Engineer: A tryptophan sits on a helix near the N-terminus of our target, the nickel-type superoxide dismutase maturation protease from Prochlorococcus. We start from a 65-residue minibinder.

The target: MMPTANWRSLFLLLSGLRRHARVDGDSMSPCLAPGDLVIFQPITSDDSRLKAGCVVVVRHPLQPATLLIKRLIAINNSGLELRGDNERASTDSRHFGLVNRDSLLGIAECVWRVPFSA

The starting binder: PLSREEARRLGRELKEILAPYAERAAERSRVYAGEDPEKVREESLAMILSMIDELVDELVEELAN

The predicted pose of the binder on its target:
């Protein structure tokens, strides 16, 4: 369960030390919902925080202008194995294989969730 | 404790101070294929301002109690 964004998250976002991405689709339900604002820490080249279980933001391997938000299952020499938490709604490494580590943008830290309206 | 009026004034001032930074953060939005960059920026700004509004309003309520 991803923590809800708070004052610290807000100031890190506003300062540029964190970035944001909008959740589009159900692939990470119930952890993330469509319309949520994910706040993530940009990746560094030697980032010890990157490990299996993290939620990550990556460039889509087949649609280069598109972002993916998925769970990191495994890291190996050939790349990153990604999986959506909602199997029936996710297109991930089971479909397009490993994602190049160079496509990794960051590690999700928290979410600002818009209340469900319908 | 602050009066209700004082707390509301502080809340308005905080929102005014934070708004330019929300605009800068929204300009860092990633644009998906097929999306209008201006629309993405505007939607991101609305979400960030909503976060500011809710956090500030919660603080104002605590300060006025």
């Amino acid at each position: 369960m991803m923590p809800t964004a708070n004052w610290r998250s807000l100031f890190l976002l506003l300062s540029g030390l964190r970035r944001h991405a909008r959740v589009d689709g159900d692939s990470m339900s119930p952890c993330l919902a469509p319309g949520d604002l994910v706040i993530f820490q940009p990746i560094t080249s030697d980032d010890s925080r990157l490990k299996a279980g993290c939620v990550v933001v990556v460039r889509h391997p087949l649609q280069p202008a598109t972002l993916l938000i998925k769970r990191l299952i495994a890291i190996n020499n050939s790349g990153l194995e990604l999986r959506g938490d909602n199997e029936r709604a996710s297109t991930d490494s089971r479909h397009f294989g490993l994602v190049n580590r160079d496509s990794l943008l960051g590690i999700a830290e928290c979410v600002w969730r818009v209340p469900f309206s319908a | 404790p602050l009066s209700r009026e004082e707390a509301r004034r502080l809340g308005r001032e905080l929102k005014e101070i934070l708004a330019p930074y929300a605009e800068r953060a929204a300009e860092r939005s990633r644009v998906y294929a097929g999306e209008d960059p201006e629309k993405v920026r505007e939607e991101s700004l609305a979400m960030i301002l909503s976060m500011i509004d809710e956090l500030v309003d919660e603080l104002v309520e605590e300060l006025a109690n």

Analyst: The binder lays two helices across that target helix and the neighbouring strands. Nothing here is measured; structures and effects on binding are all model predictions.

Engineer: Every mutation is in the binder. Ser29, in its first helix, hydrogen-bonds to target His20. Could S29A boost binding?

Analyst: Yes, predicted binding improves, and S29A enters the working design. Ala29 rests against His20, while binder Arg28 and Ser50 gain hydrogen bonds to the target's Leu14 backbone and Trp112, respectively. Binder Glu35 and Glu43 lose their salt bridges to target Arg22. Alanine may steady the helix and seat it better.

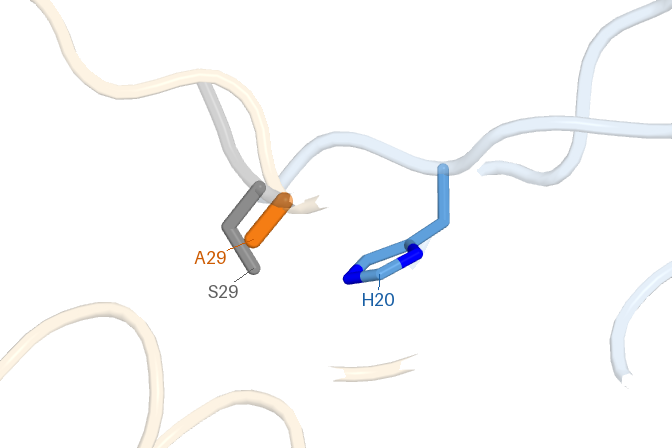
S29A beside target His20, with the old side chain gray, the new one orange and target residues blue. The close-ups each come from a single predicted structure, whose polar contacts are dashed; only those that persist from model to model count as bonds in the text.

Engineer: Tyr21, in the same helix, lies against target Leu14. Does Y21F favour binding or disfavour it?

Analyst: Neither, the prediction suggests, so Tyr21 stays. Phenylalanine keeps the Leu14 contact, and the hydroxyl seems dispensable.

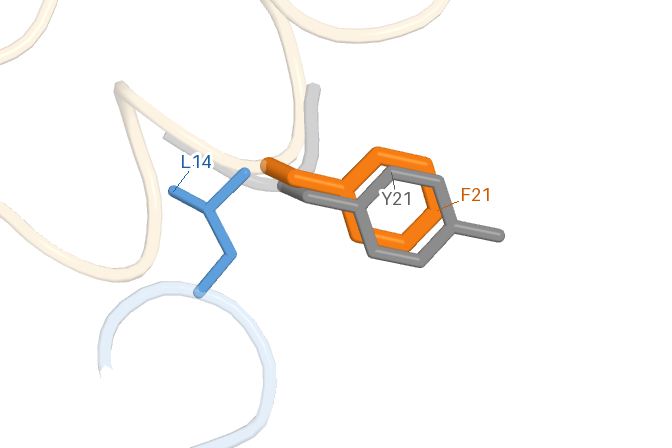
Y21F beside target Leu14.

Engineer: Val56, in the second helix, meets target Trp7. Is V56K good or bad for binding?

Analyst: Very bad, as modelled. This candidate has no reliable bound arrangement. Lysine probably brings a long, charged side chain where the indole ring needs a compact, nonpolar partner.

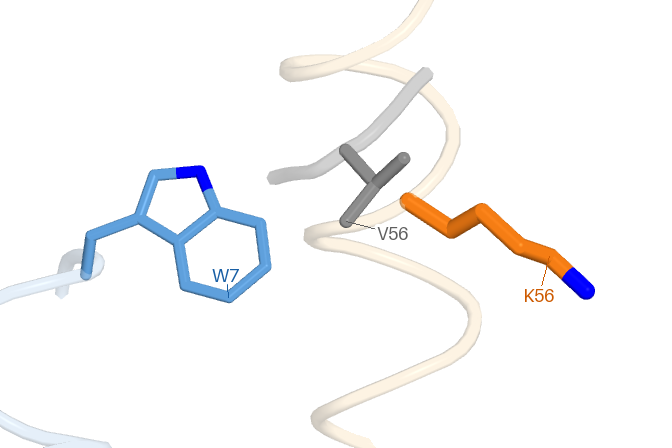
V56K beside target Trp7.

Engineer: Its neighbour Leu55 touches target Asn6, Trp7 and Leu10. Is it true that L55Q leaves binding unaffected?

Analyst: No, predicted binding drops sharply. Gln55 retains only Trp7, and the binder shifts on the target. A polar amide likely makes a poor substitute for leucine on this largely hydrophobic patch.

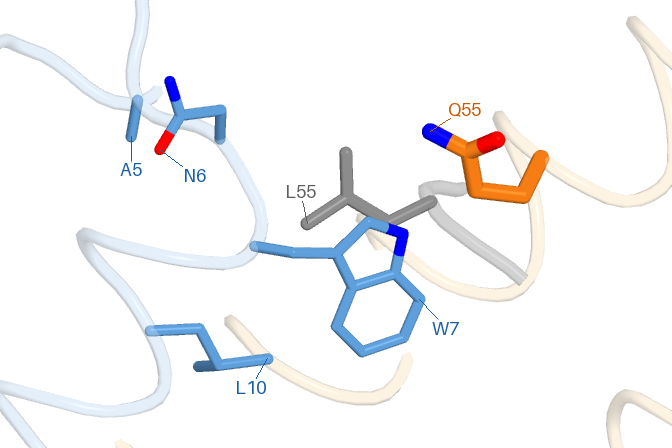
L55Q with target Ala5, Asn6, Trp7 and Leu10.

Engineer: Arg28, in the first helix, hydrogen-bonds to the backbone of target Leu13 and Leu14. It also lies against target Arg19 and bonds to it through its own backbone. Could R28L strengthen binding?

Analyst: No, it is expected to weaken it greatly, and no dependable complex emerges. Arginine probably caps the end of the target helix by donating hydrogen bonds to exposed carbonyls, which a leucine side chain cannot do.

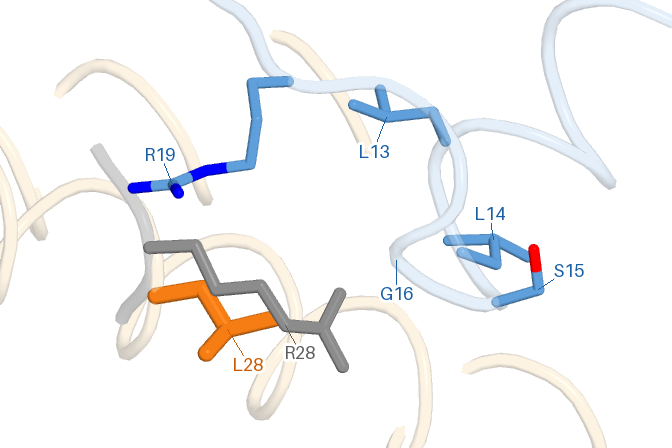
R28L overlaid on the earlier design's pose, with target Leu13, Leu14, Ser15, Gly16 and Arg19.

Engineer: Back to Leu55 and its contacts with target Asn6, Trp7 and Leu10. Does L55T help binding or hinder it?

Analyst: It hinders predicted binding, though less than L55Q. Thr55 reaches only Trp7, and binder Ala25 and Ser50 lose their contacts with target Leu14 and Trp112, respectively. Both replacements suggest that this position needs leucine's nonpolar bulk.

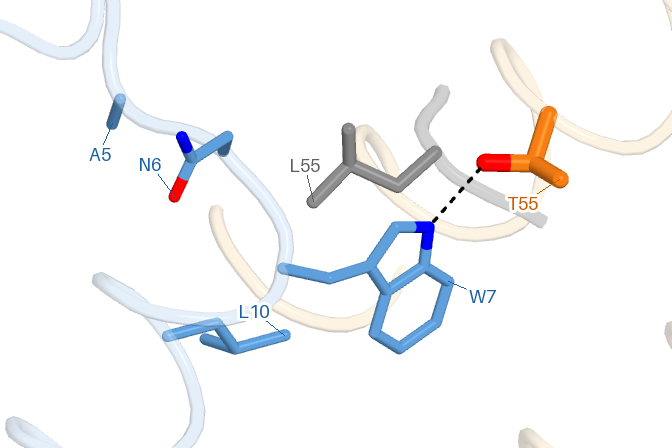
L55T with target Ala5, Asn6, Trp7 and Leu10.

Engineer: Y21S removes the whole ring that Tyr21 sets beside target Leu14. Good or bad for binding?

Analyst: Neither, by prediction, and the working design is unchanged. Serine still touches Leu14, and binder Glu43 regains its salt bridge to target Arg22. With both phenylalanine and serine tolerated, the ring appears to add little.

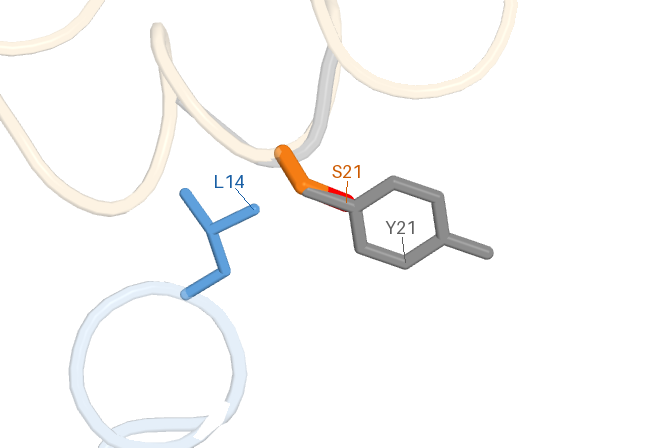
Y21S beside target Leu14.

Engineer: Ile48, in the second helix, sits against target Leu13. Would I48N leave binding as it is?

Analyst: No, computed binding falls steeply, and the binder's placement becomes uncertain. Asparagine likely pays to shed water here without finding hydrogen-bond partners in return.

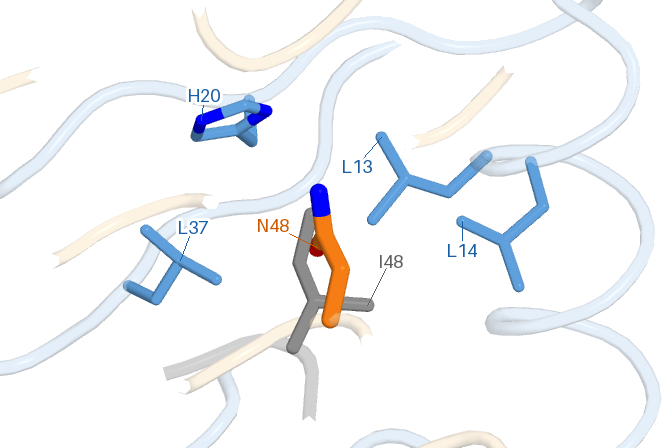
I48N with target Leu13, Leu14, His20 and Leu37.

Engineer: In the working design, Leu18 of the first helix contacts target Trp7 and Phe11. Could L18V improve binding?

Analyst: No, it is predicted to reduce it. Val18 loses both aromatic partners and only grazes target Leu14. Valine is probably too short to reach them, and it is less suited to a helix.

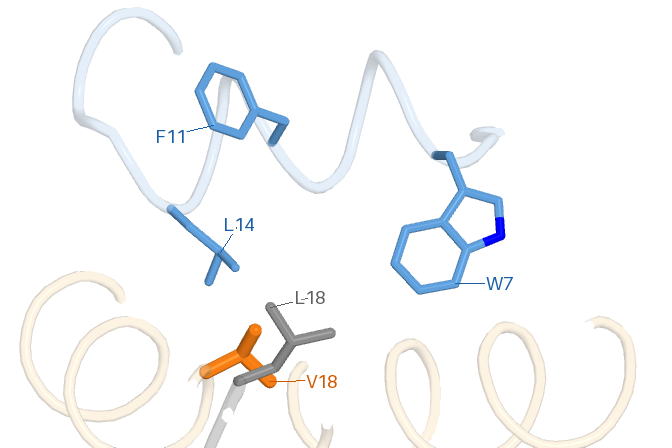
L18V with target Trp7, Phe11 and Leu14.

Engineer: Met51, in the second helix, nestles among target Leu10, Ile39 and Trp112. Does M51V favour binding or disfavour it?

Analyst: It strongly disfavours it in the model, leaving no trustworthy docked structure. Methionine's long, flexible chain seems to bridge the target's helix and strands in a way that short, branched valine cannot.

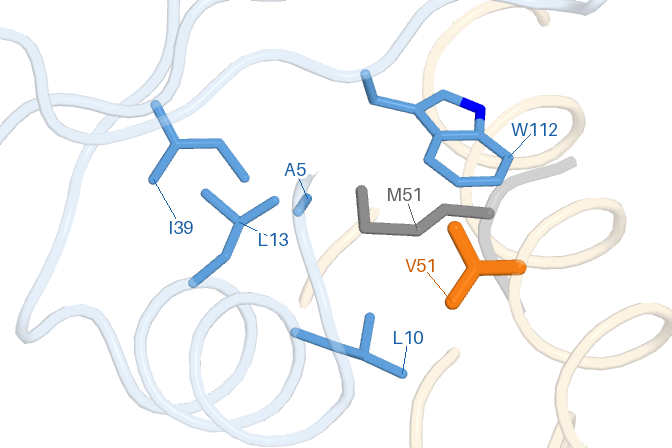
M51V overlaid on the earlier design's pose, with target Ala5, Leu10, Leu13, Ile39 and Trp112.

Engineer: Val40, earlier in that helix, has no consistent contact with the target. Is V40A good or bad?

Analyst: Neither, as predicted binding stays about level, so Val40 remains. Alanine makes no lasting contact either. Elsewhere, target Arg19 trades a hydrogen bond with binder Arg28 for one with binder Tyr32, apparently without net benefit.

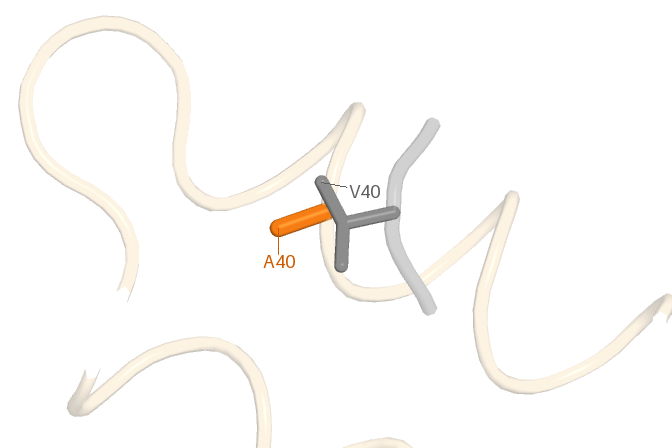
V40A, with no target residue near enough to draw.

Engineer: Ala26, in the first helix, just brushes target His20. Is it true that A26L makes no difference?

Analyst: No, predicted binding drops a long way. Leu26 still only brushes His20, while binder Ala25 loses target Leu14 and binder Leu18 loses target Phe11. The extra bulk may disturb how the helix sits, but the contacts do not fully explain so large a loss.

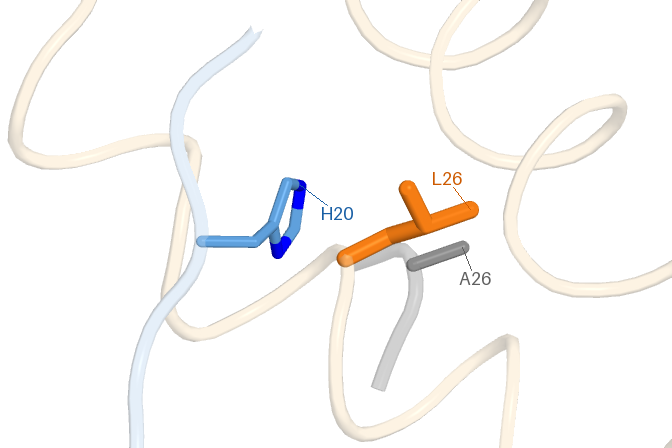
A26L beside target His20.

Engineer: Glu43, in the second helix, makes only glancing contact with target Arg22 in the working design. Could E43L boost binding?

Analyst: No, binding is expected to be much weaker, with no convincing bound position. So faint a contact hardly accounts for that, although glutamate may attract the arginine even without a close salt bridge.

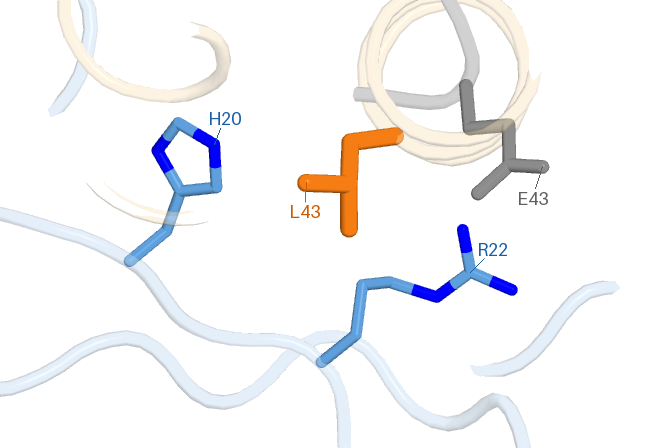
E43L overlaid on the earlier design's pose, with target His20 and Arg22.

Engineer: Ala33, in the loop between the binder's helices, shares a backbone-to-backbone hydrogen bond with target Ala65. Does A33G help or hurt?

Analyst: It hurts predicted binding badly, and the candidate cannot be placed reliably. Glycine could make the same bond, so the likelier cost is flexibility that loosens the turn.

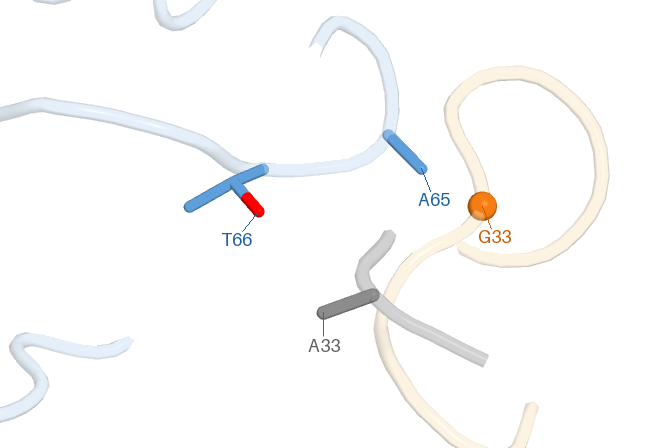
A33G overlaid on the earlier design's pose, with target Ala65 and Thr66.

Engineer: Arg28 still holds the backbone of target Leu13 and Leu14 and contacts target Arg19. Is R28Y good or bad for binding?

Analyst: Very bad, according to the prediction, which settles on no credible complex. Tyrosine can donate a hydrogen bond, but a hydroxyl on a rigid ring probably cannot replace arginine's charged, flexible set of donors.

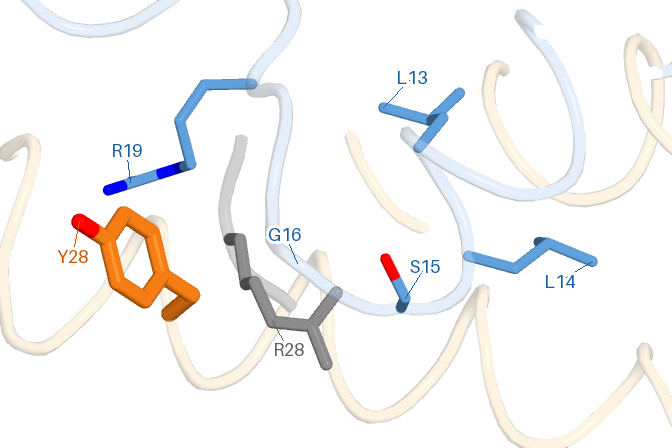
R28Y overlaid on the earlier design's pose, with target Leu13, Leu14, Ser15, Gly16 and Arg19.

Engineer: Ser50, in the second helix, hydrogen-bonds to target Trp112. Would S50N leave binding unaffected?

Analyst: No, predicted binding rises, and S50N joins S29A in the working design. Asn50 only skims Trp112, but binder Leu55 now reaches that ring, and binder Tyr32 settles against target Phe40 and Leu105. Binder Arg30 no longer sits close to the like-charged target Arg19, though binder Arg28 loses its backbone bond to that residue. The gain may come from this wider resettling.

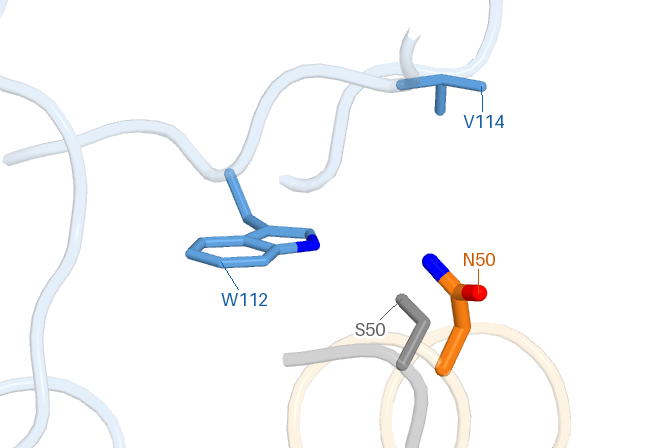
S50N with target Trp112 and Val114.

Engineer: Met47, a turn away, lies against target Arg22 and Leu37. Could M47L strengthen binding?

Analyst: No, modelled binding weakens. Leu47 keeps both partners and adds target Val114, yet binder Tyr32 leaves target Phe40 and Leu105, and binder Arg30 approaches the like-charged target Arg59. The branched side chain may gain local contact at the expense of the fit elsewhere.

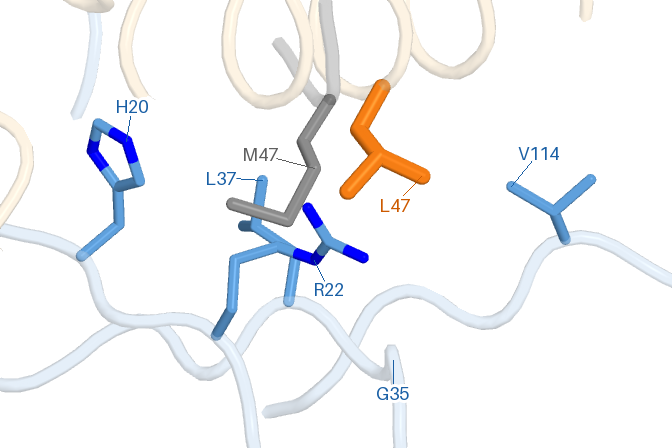
M47L with target His20, Arg22, Gly35, Leu37 and Val114.

Engineer: With S50N in place, Arg28 bonds to the backbone of target Leu13 and Leu14 and touches target Gly16, but sits near the positive charge of target Arg19. Does R28L favour binding here or disfavour it?

Analyst: It heavily disfavours predicted binding, again with no reliable placement. Any relief from charge repulsion seems outweighed by losing the hydrogen bonds to the target backbone.

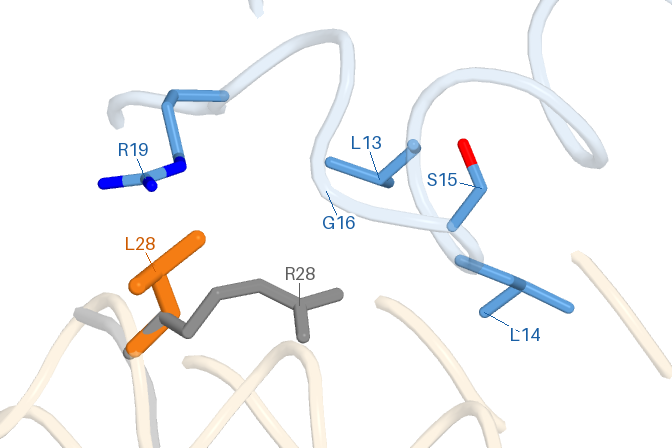
R28L overlaid on the earlier design's pose, with target Leu13, Leu14, Ser15, Gly16 and Arg19.

Engineer: Glu43 now forms a salt bridge with target Arg22. Good or bad for binding: E43A?

Analyst: Very bad, as computed, and the bound arrangement is left in doubt. Small alanine fares as poorly as bulky leucine, which points to the lost negative charge as the likely cause.

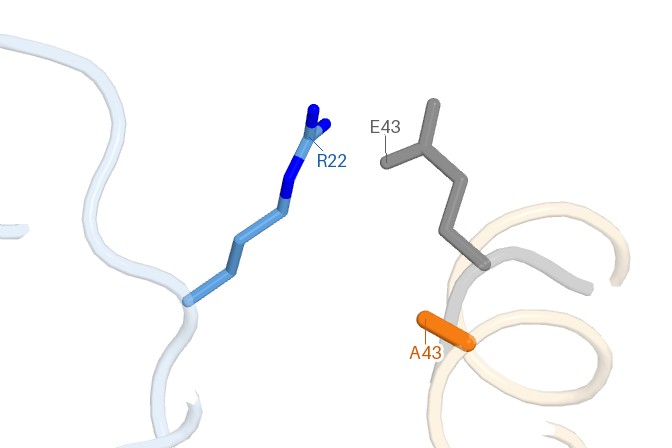
E43A overlaid on the earlier design's pose, with target Arg22.

Engineer: Which design comes out best overall?

Analyst: S29A+S50N. It is predicted to bind far better than the start, with a confidently modelled interface.

Its sequence: PLSREEARRLGRELKEILAPYAERAAERARVYAGEDPEKVREESLAMILNMIDELVDELVEELAN

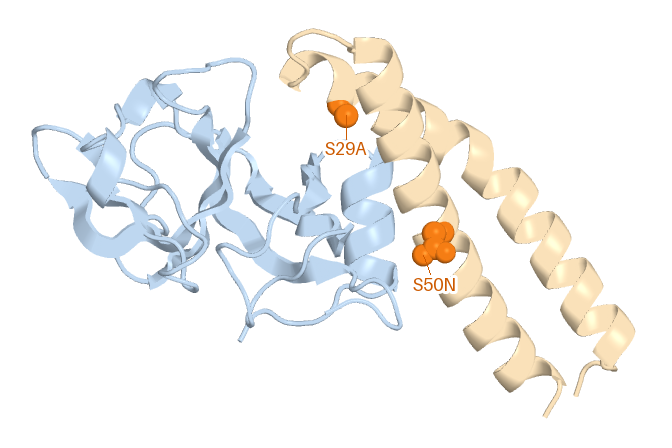
The whole final complex, with the target pale blue, the binder pale orange and the S29A+S50N side chains as orange spheres.

Engineer: What does this target want from a binder?

Analyst: The predictions favour a hydrophobic face on the binder's second helix: Ile48 against target Leu13, a long Met51 among target Leu10, Ile39 and Trp112, and Leu55 and Val56 against target Trp7, joined there by Leu18 from the first helix. Methionine is also preferred to leucine at binder position 47.

Around that face, they favour binder Arg28 for bonding to the backbone at the end of the target helix, and a negative Glu43 opposite target Arg22. The binder does best with alanine at 26, 29 and 33, and with Asn50, whose benefit looks indirect. Positions 21 and 40 tolerate the replacements tried.

They argue against polar or shorter side chains on the hydrophobic face, replacing Arg28 or Glu43 with neutral residues, added bulk at 26 and glycine at 33. As binder positions 26 and 43 suggest, a faint contact does not mean a residue is free to change.